Sequence changes in a minibinder against a Methanothermobacter endonuclease

This site on a Methanothermobacter endonuclease mixes greasy and polar chemistry. A phenylalanine and an isoleucine lie among small hydroxyl-bearing side chains and charges of both signs, so a binder has to cover nonpolar surface without stranding polar groups away from water.

Target sequence: MIKRPLNYSKNEEKYSIMLKTVVEHLRDQGYDLKVNNGKKKLRPRMLKGFLPDVHALNGSDEIVVEISTDNSDIRKWRRFAYTDGIRFWIVAPYPIADSVKTCVETFSIPAEVYACNGTMELKRVL

Starting binder, 72 residues: SAKAKLQRQIDLLEIGLAGKMTEDEANEFERVAAQVEVLLAEIKGTPIGEEYEKLYQKHKYLWRIVKAKMAQ

Backbone model:
């Protein structure tokens, strides 16, 4: 067993919970999903040089999801958001959702922003 | 111009949010912020002044987050 810093393990657990929440939500909405959860055959393709957390498809409706556990790399958001034919989602924990919304507004990123808590709920905030 | 200084702040905020801000860049942000405040006072009460004030308030909010990151 490899021991890691406590905050590293806690961040991975938080990310995993948020990922599960998004996956269950989109699956319930009828999307076919590719999920970046460490399994090669199930993960999304790279998009504009970055690997999205979830890539969802339902007919012509295509969603790319970035899970943000801290305020993040705006360049990555731009690359996803300006990909033709997709809708871009940023999913953030409640404590940072306002800062993510403000970033999206300030940097003019065409994205939907959702807040996520540990109760498996998504709330749209932008 | 106020618009140009606000745009420079946006560029610096992007660097700061990525955790890549140098001390010189942080000092520049504060200097530009002081310049923005002077310019906003000159156009207070105009429609463009109101628009820029709202943008500047977002920059101040994000700047607090950047400073907190730098203090870690």
């Amino acid at each position: 067993m490899i021991k890691r810093p406590l905050n590293y393990s806690k961040n991975e657990e938080k990310y995993s919970i948020m990922l599960k929440t998004v996956v269950e939500h989109l699956r319930d909405q009828g999307y076919d999903l590719k999920v970046n959860n460490g399994k090669k055959k199930l993960r999304p393709r790279m998009l504009k040089g970055f690997l999205p957390d979830v890539h969802a498809l339902n007919g012509s409706d295509e969603i790319v999801v970035e899970i943000s556990t801290d305020n993040s790399d705006i360049r990555k958001w731009r690359r996803f958001a300006y990909t033709d034919g997709i809708r871009f989602w940023i999913v953030a924990p409640y404590p940072i959702a306002d800062s993510v919304k403000t970033c999206v507004e300030t940097f003019s990123i065409p994205a939907e922003v959702y807040a996520c808590n540990g109760t498996m709920e998504l709330k749209r905030v932008l | 111009s106020a618009k140009a200084k606000l745009q420079r702040q946006i560029d610096l905020l992007e660097i700061g949010l990525a955790g890549k801000m140098t001390e010189d860049e942080a000092n520049e942000f504060e200097r530009v912020a002081a310049q923005v405040e002077v310019l906003l006072a000159e156009i207070k009460g105009t429609p463009i002044g109101e628009e820029y004030e709202k943008l500047y308030q977002k920059h101040k909010y994000l700047w607090r987050i950047v400073k907190a990151k730098m203090a870690q």

All structures and outcomes here come from computational prediction, not from measurement.

On the binder's first helix, Ile10, Glu14 and Leu17 meet target Phe107, and Glu14 also touches target Ile74 and pairs with Arg78. On its third helix, Lys58, Tyr61, Leu62 and Ile65 lie along the target helix spanning Asp98 to Thr106. Each design is compared with the parent sequence, the best one so far.

1. Lysine 69 to arginine: a much worse predicted binder. In the parent sequence, this third-helix lysine only grazes target Asn71, and with arginine the binder has no reliable placement. The charge is conserved, so the larger guanidinium group may be at fault, though so light a contact explains little.

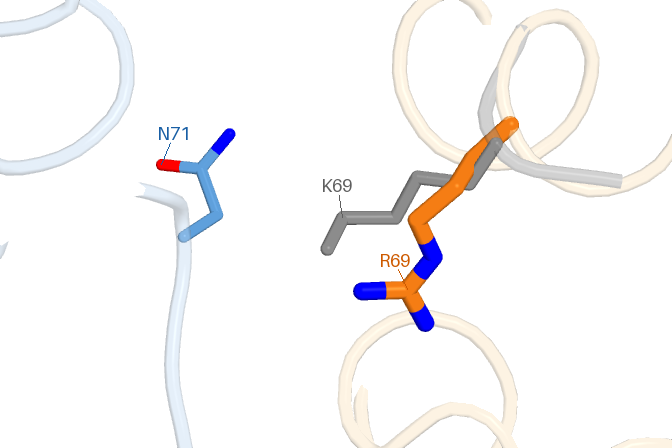
Lysine 69 to arginine, overlaid on the parent pose, with the old side chain gray, the new one orange and target Asn71 blue. Dashes in these pictures mark polar contacts in a single prediction; the text follows the consensus of the predictions, so the two can differ.

2. This design carries tyrosine 61 to phenylalanine and leucine 62 to arginine, and is predicted to greatly underperform the parent sequence. Tyr61 hydrogen-bonds to the backbone of target Ser99, while Leu62 rests on target Thr102, Cys103 and Thr106. The swaps remove a hydroxyl and put charge at a packed position, and either could explain why no dependable complex emerges.

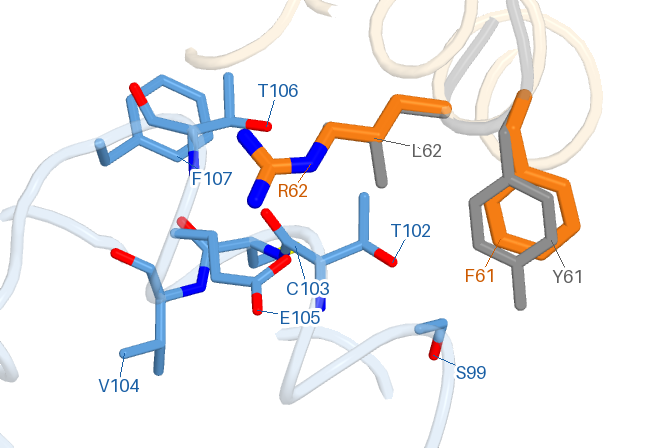
Tyrosine 61 to phenylalanine and leucine 62 to arginine, overlaid near target Ser99, Thr102, Cys103 and Thr106.

3. Isoleucine 10 to methionine is expected to strongly disfavor complex formation. Ile10 lies against target Phe107, whereas the methionine design finds no clear position. A stiff, branched side chain may support the ring better than a flexible one.

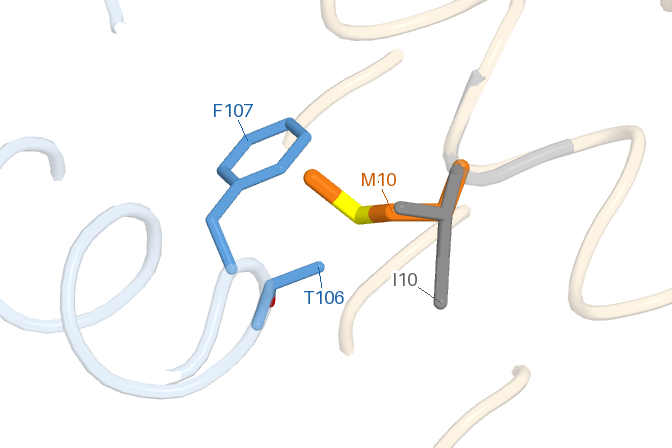
Isoleucine 10 to methionine, overlaid near target Thr106 and Phe107.

4. The binder bearing leucine 13 to alanine is predicted to stick far worse than the parent sequence. Leu13, on the first helix, only brushes target Phe107, yet trimming it leaves the docking uncertain. It may brace the neighbouring binder residues that cover the ring.

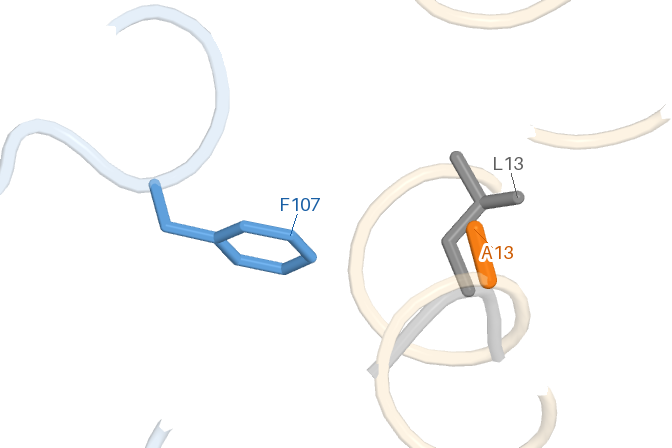
Leucine 13 to alanine, overlaid near target Phe107.

5. Isoleucine 65 to valine: a far poorer binder by computation. Ile65 sits against target Ser99, and the valine design has no settled pose. Valine keeps the branching but is a carbon shorter, so it may fill this space less well.

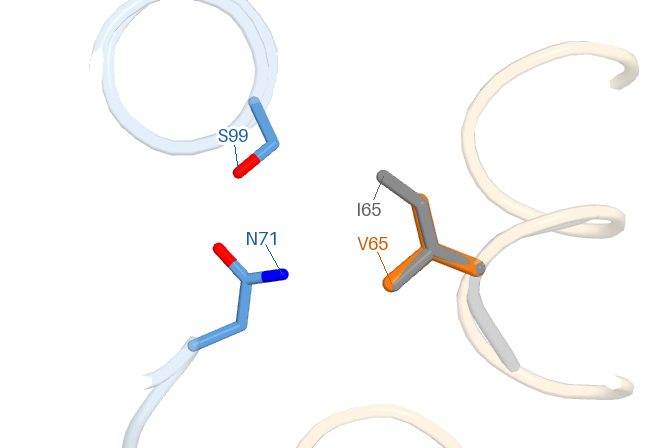
Isoleucine 65 to valine, overlaid near target Asn71 and Ser99.

6. With lysine 20 to arginine and isoleucine 65 to valine, the binder falls far below the parent sequence in predicted binding. Loop residue Lys20 has no lasting target contact, and the design cannot be placed reliably. Valine alone already does comparable harm, which the arginine does not repair.

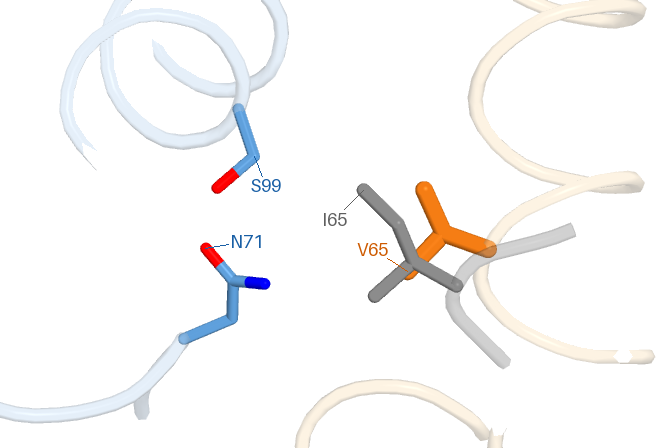
Isoleucine 65 to valine, overlaid beside target Asn71 and Ser99.

7. Isoleucine 10 to tyrosine is computed to weigh heavily against complex formation. The packing of Ile10 against target Phe107 gives way to an ill-defined complex. Aromatic rings can stack, but tyrosine may be the wrong shape for this space.

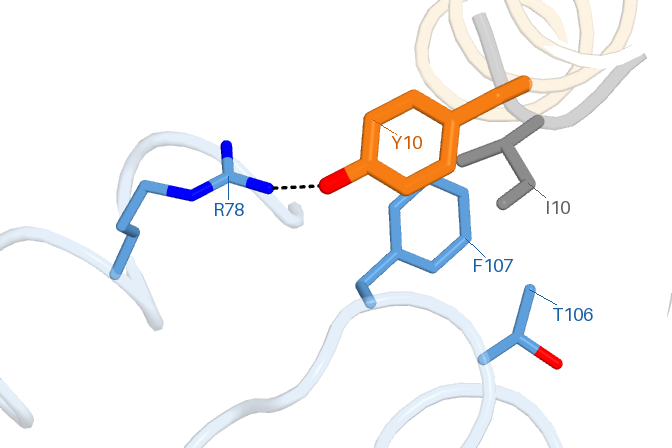
Isoleucine 10 to tyrosine, with target Arg78, Thr106 and Phe107.

8. The binder bearing serine 1 to asparagine and methionine 21 to leucine is predicted to stick far better than the parent sequence. Neither loop position holds a target contact before or after, so contacts do not explain the gain. An effect on the binder's own fold is possible, and neither swap can be credited alone. Both are carried forward.

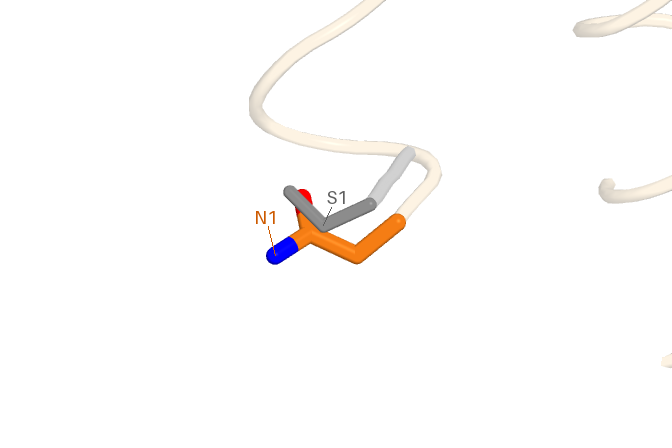
Serine 1 to asparagine, with no target residue close enough to draw.

9. Lysine 69 to arginine, on the new parent sequence: a much worse modelled binder. Lys69 now hydrogen-bonds to the backbone of target Asp70, while arginine again leaves the pose unresolved. Lysine's compact amine may suit this target loop better than a broad, flat guanidinium.

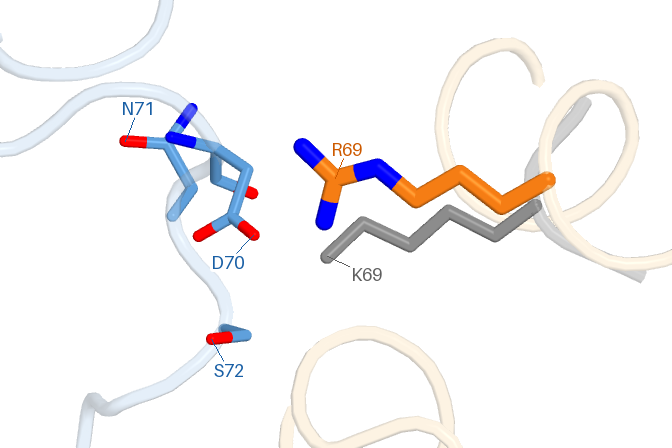
Lysine 69 to arginine, overlaid near target Asp70, Asn71 and Ser72.

10. This design carries glutamine 9 to leucine and glutamine 35 to glutamate, and trails the parent sequence badly in predicted binding. These positions, on the first and second helices, make no persistent target contact in either form. Elsewhere, binder Leu17 and Ile65 gain packing with target Cys103 and Ser99 respectively, and Lys69 gains a hydrogen bond to target Asn71. These additions leave the decline unexplained and show that extra contacts need not improve a design.

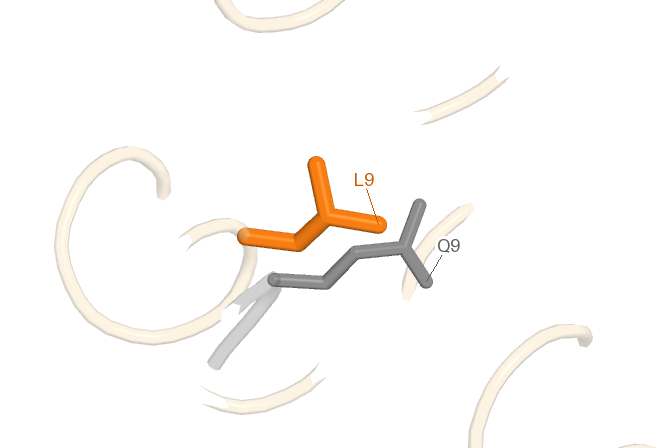
Glutamine 9 to leucine, with no target residue within drawing range.

11. Leucine 13 to histidine with alanine 18 to leucine is expected to sharply disfavor complex formation. These first-helix residues lightly touch target Phe107 and Ser72 respectively, and after the swaps no firm placement emerges. Polarity beside the ring or bulk beside the target loop could be responsible.

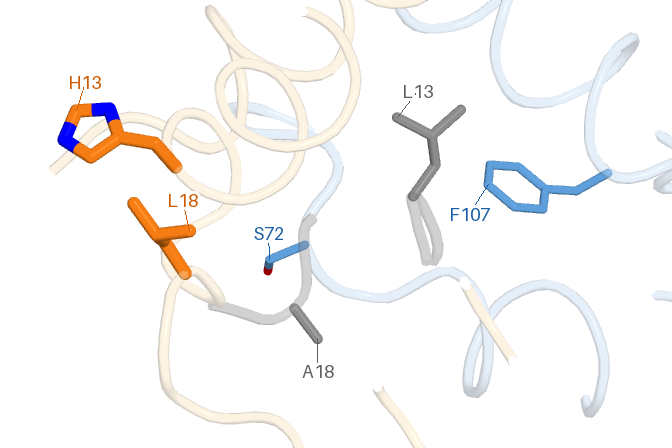
Leucine 13 to histidine and alanine 18 to leucine, overlaid near target Ser72 and Phe107.

12. The binder bearing lysine 58 to glutamate and isoleucine 65 to phenylalanine is predicted to hold the target far worse than the parent sequence. Lys58 forms a salt bridge with target Glu105, and Ile65 now only skims target Ser99. The design docks inconclusively, perhaps from repulsion between two acids, crowding by the new ring, or both.

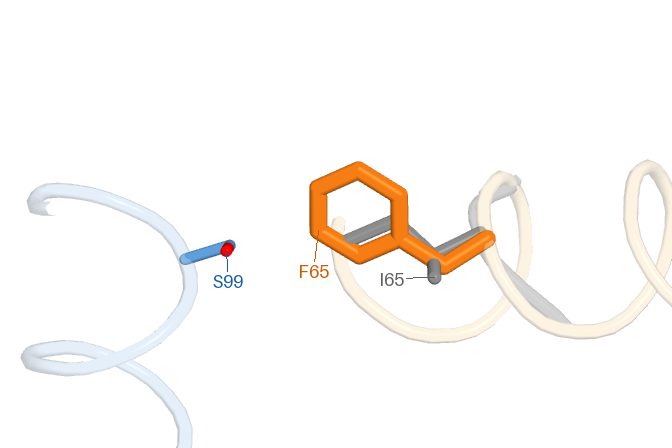
Isoleucine 65 to phenylalanine, overlaid near target Ser99.

13. Leucine 17 to arginine: a much weaker binder in the prediction. Leu17 presses against target Phe107, and the arginine design has no trustworthy pose. A long, charged side chain is probably costly to bury in this nonpolar patch.

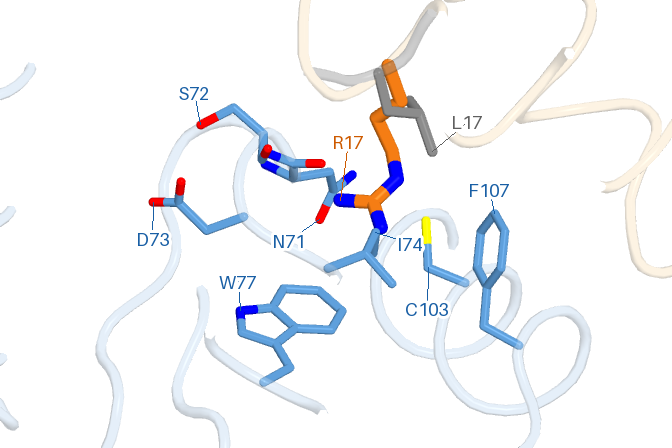
Leucine 17 to arginine, overlaid near target Asn71, Ile74, Trp77 and Phe107.

14. Carrying leucine 13 to valine, the binder greatly underperforms the parent sequence in computed binding. Leucine's contact with target Phe107 is marginal, yet with valine the placement becomes uncertain. Being nonpolar seems insufficient here, and leucine's reach may matter.

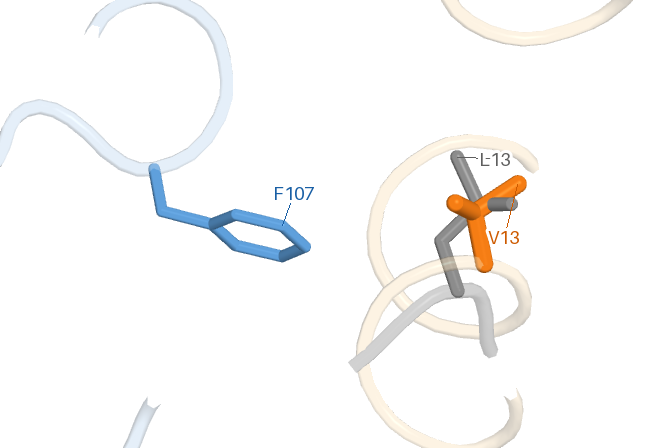
Leucine 13 to valine, overlaid near target Phe107.

15. Histidine 59 to isoleucine is predicted to favor complex formation. Both side chains, on the third helix, only graze target Thr106. Elsewhere, binder Ile10 gains packing with target Thr106 and Leu17 with target Asn71, while Tyr61 loses its hydrogen bond to the target's Ser99 backbone. The benefit may be indirect, through closer seating of the first helix. The swap joins the parent sequence.

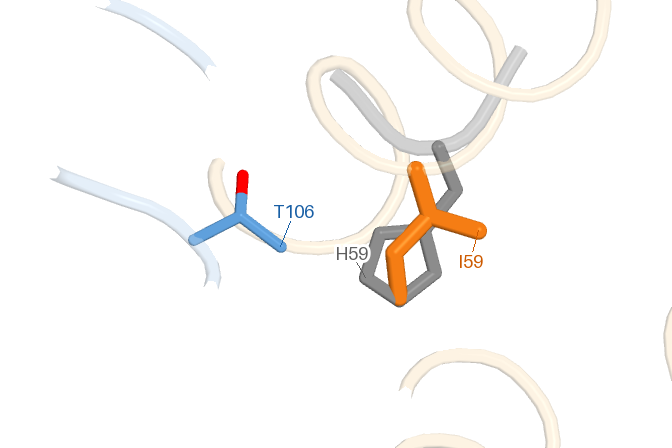
Histidine 59 to isoleucine, with target Thr106.

16. The binder bearing isoleucine 10 to arginine and alanine 18 to threonine is expected to stick worse than the parent sequence. Arg10 keeps the packing with target Thr106 and Phe107 and adds a hydrogen bond to the Thr106 backbone. Thr18 rests on target Ile74, whereas alanine only brushes Ser72, but binder Leu17 loses target Asn71. That loss, or the cost of burying polar groups, may outweigh the new contacts.

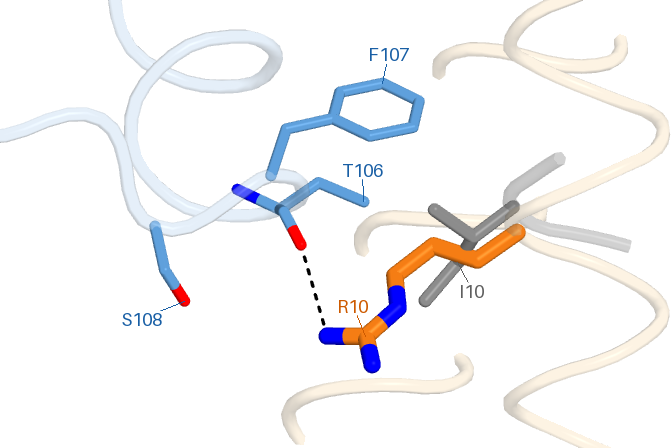
Isoleucine 10 to arginine, with target Thr106, Phe107 and Ser108.

17. Leucine 13 to lysine: a far worse predicted binder. A charge replaces the leucine at the edge of target Phe107, and no convincing complex forms. With alanine and valine also faring poorly, this position appears to need both leucine's shape and its nonpolar character.

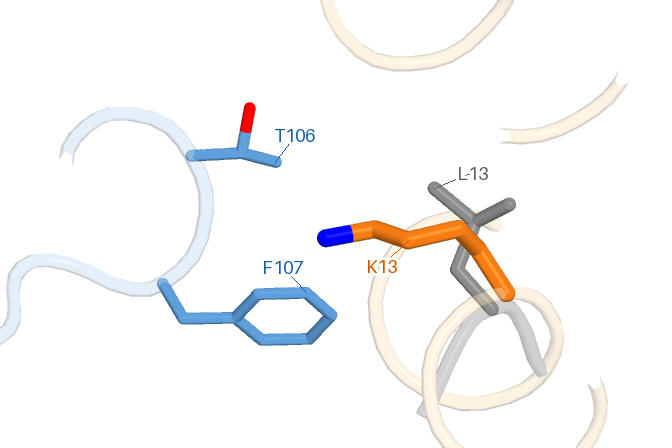
Leucine 13 to lysine, overlaid near target Thr106 and Phe107.

18. This design carries glutamate 51 to arginine and roughly matches the parent sequence in predicted binding. Neither side chain at this third-helix position engages the target consistently, which may be why charge reversal is tolerated. The swap is not kept.

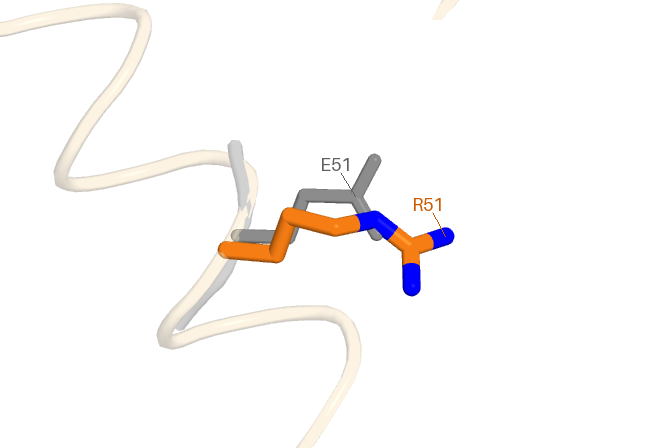
Glutamate 51 to arginine, with no target residue near enough to draw.

The best overall is design 15, which combines serine 1 to asparagine, methionine 21 to leucine and histidine 59 to isoleucine. Its interface is modelled with confidence, and it is predicted to bind far better than the starting binder.

Final sequence: NAKAKLQRQIDLLEIGLAGKLTEDEANEFERVAAQVEVLLAEIKGTPIGEEYEKLYQKIKYLWRIVKAKMAQ

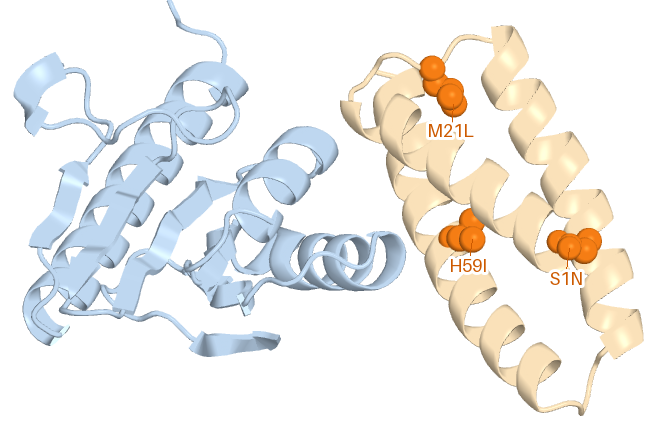
The final complex, with the target pale blue, the binder pale orange and the side chains that differ from the start as orange spheres.

The predictions favor aliphatic cover for target Phe107, supplied by binder Ile10 and Leu17 with Leu13 alongside. Along the target helix, binder Tyr61, Leu62 and Ile65 provide aromatic and aliphatic packing across Ser99, Thr102, Cys103 and Thr106. Complementary charges complete the interface: binder Glu14, which is never varied, pairs with target Arg78, and binder Lys58 with target Glu105. The predicted gains come from outside this core, through Ile59 at its margin and Asn1 together with Leu21 in the loops.

The predictions argue against charge at binder positions 13 and 17, methionine or tyrosine at 10, and even conservative swaps such as valine at 13 or 65 and arginine at 69. Arginine at 10 or 62 and glutamate at 58 also look unfavorable, though each appears only alongside another swap. Overall, they favor preserving side-chain shape in the core over simply adding contacts.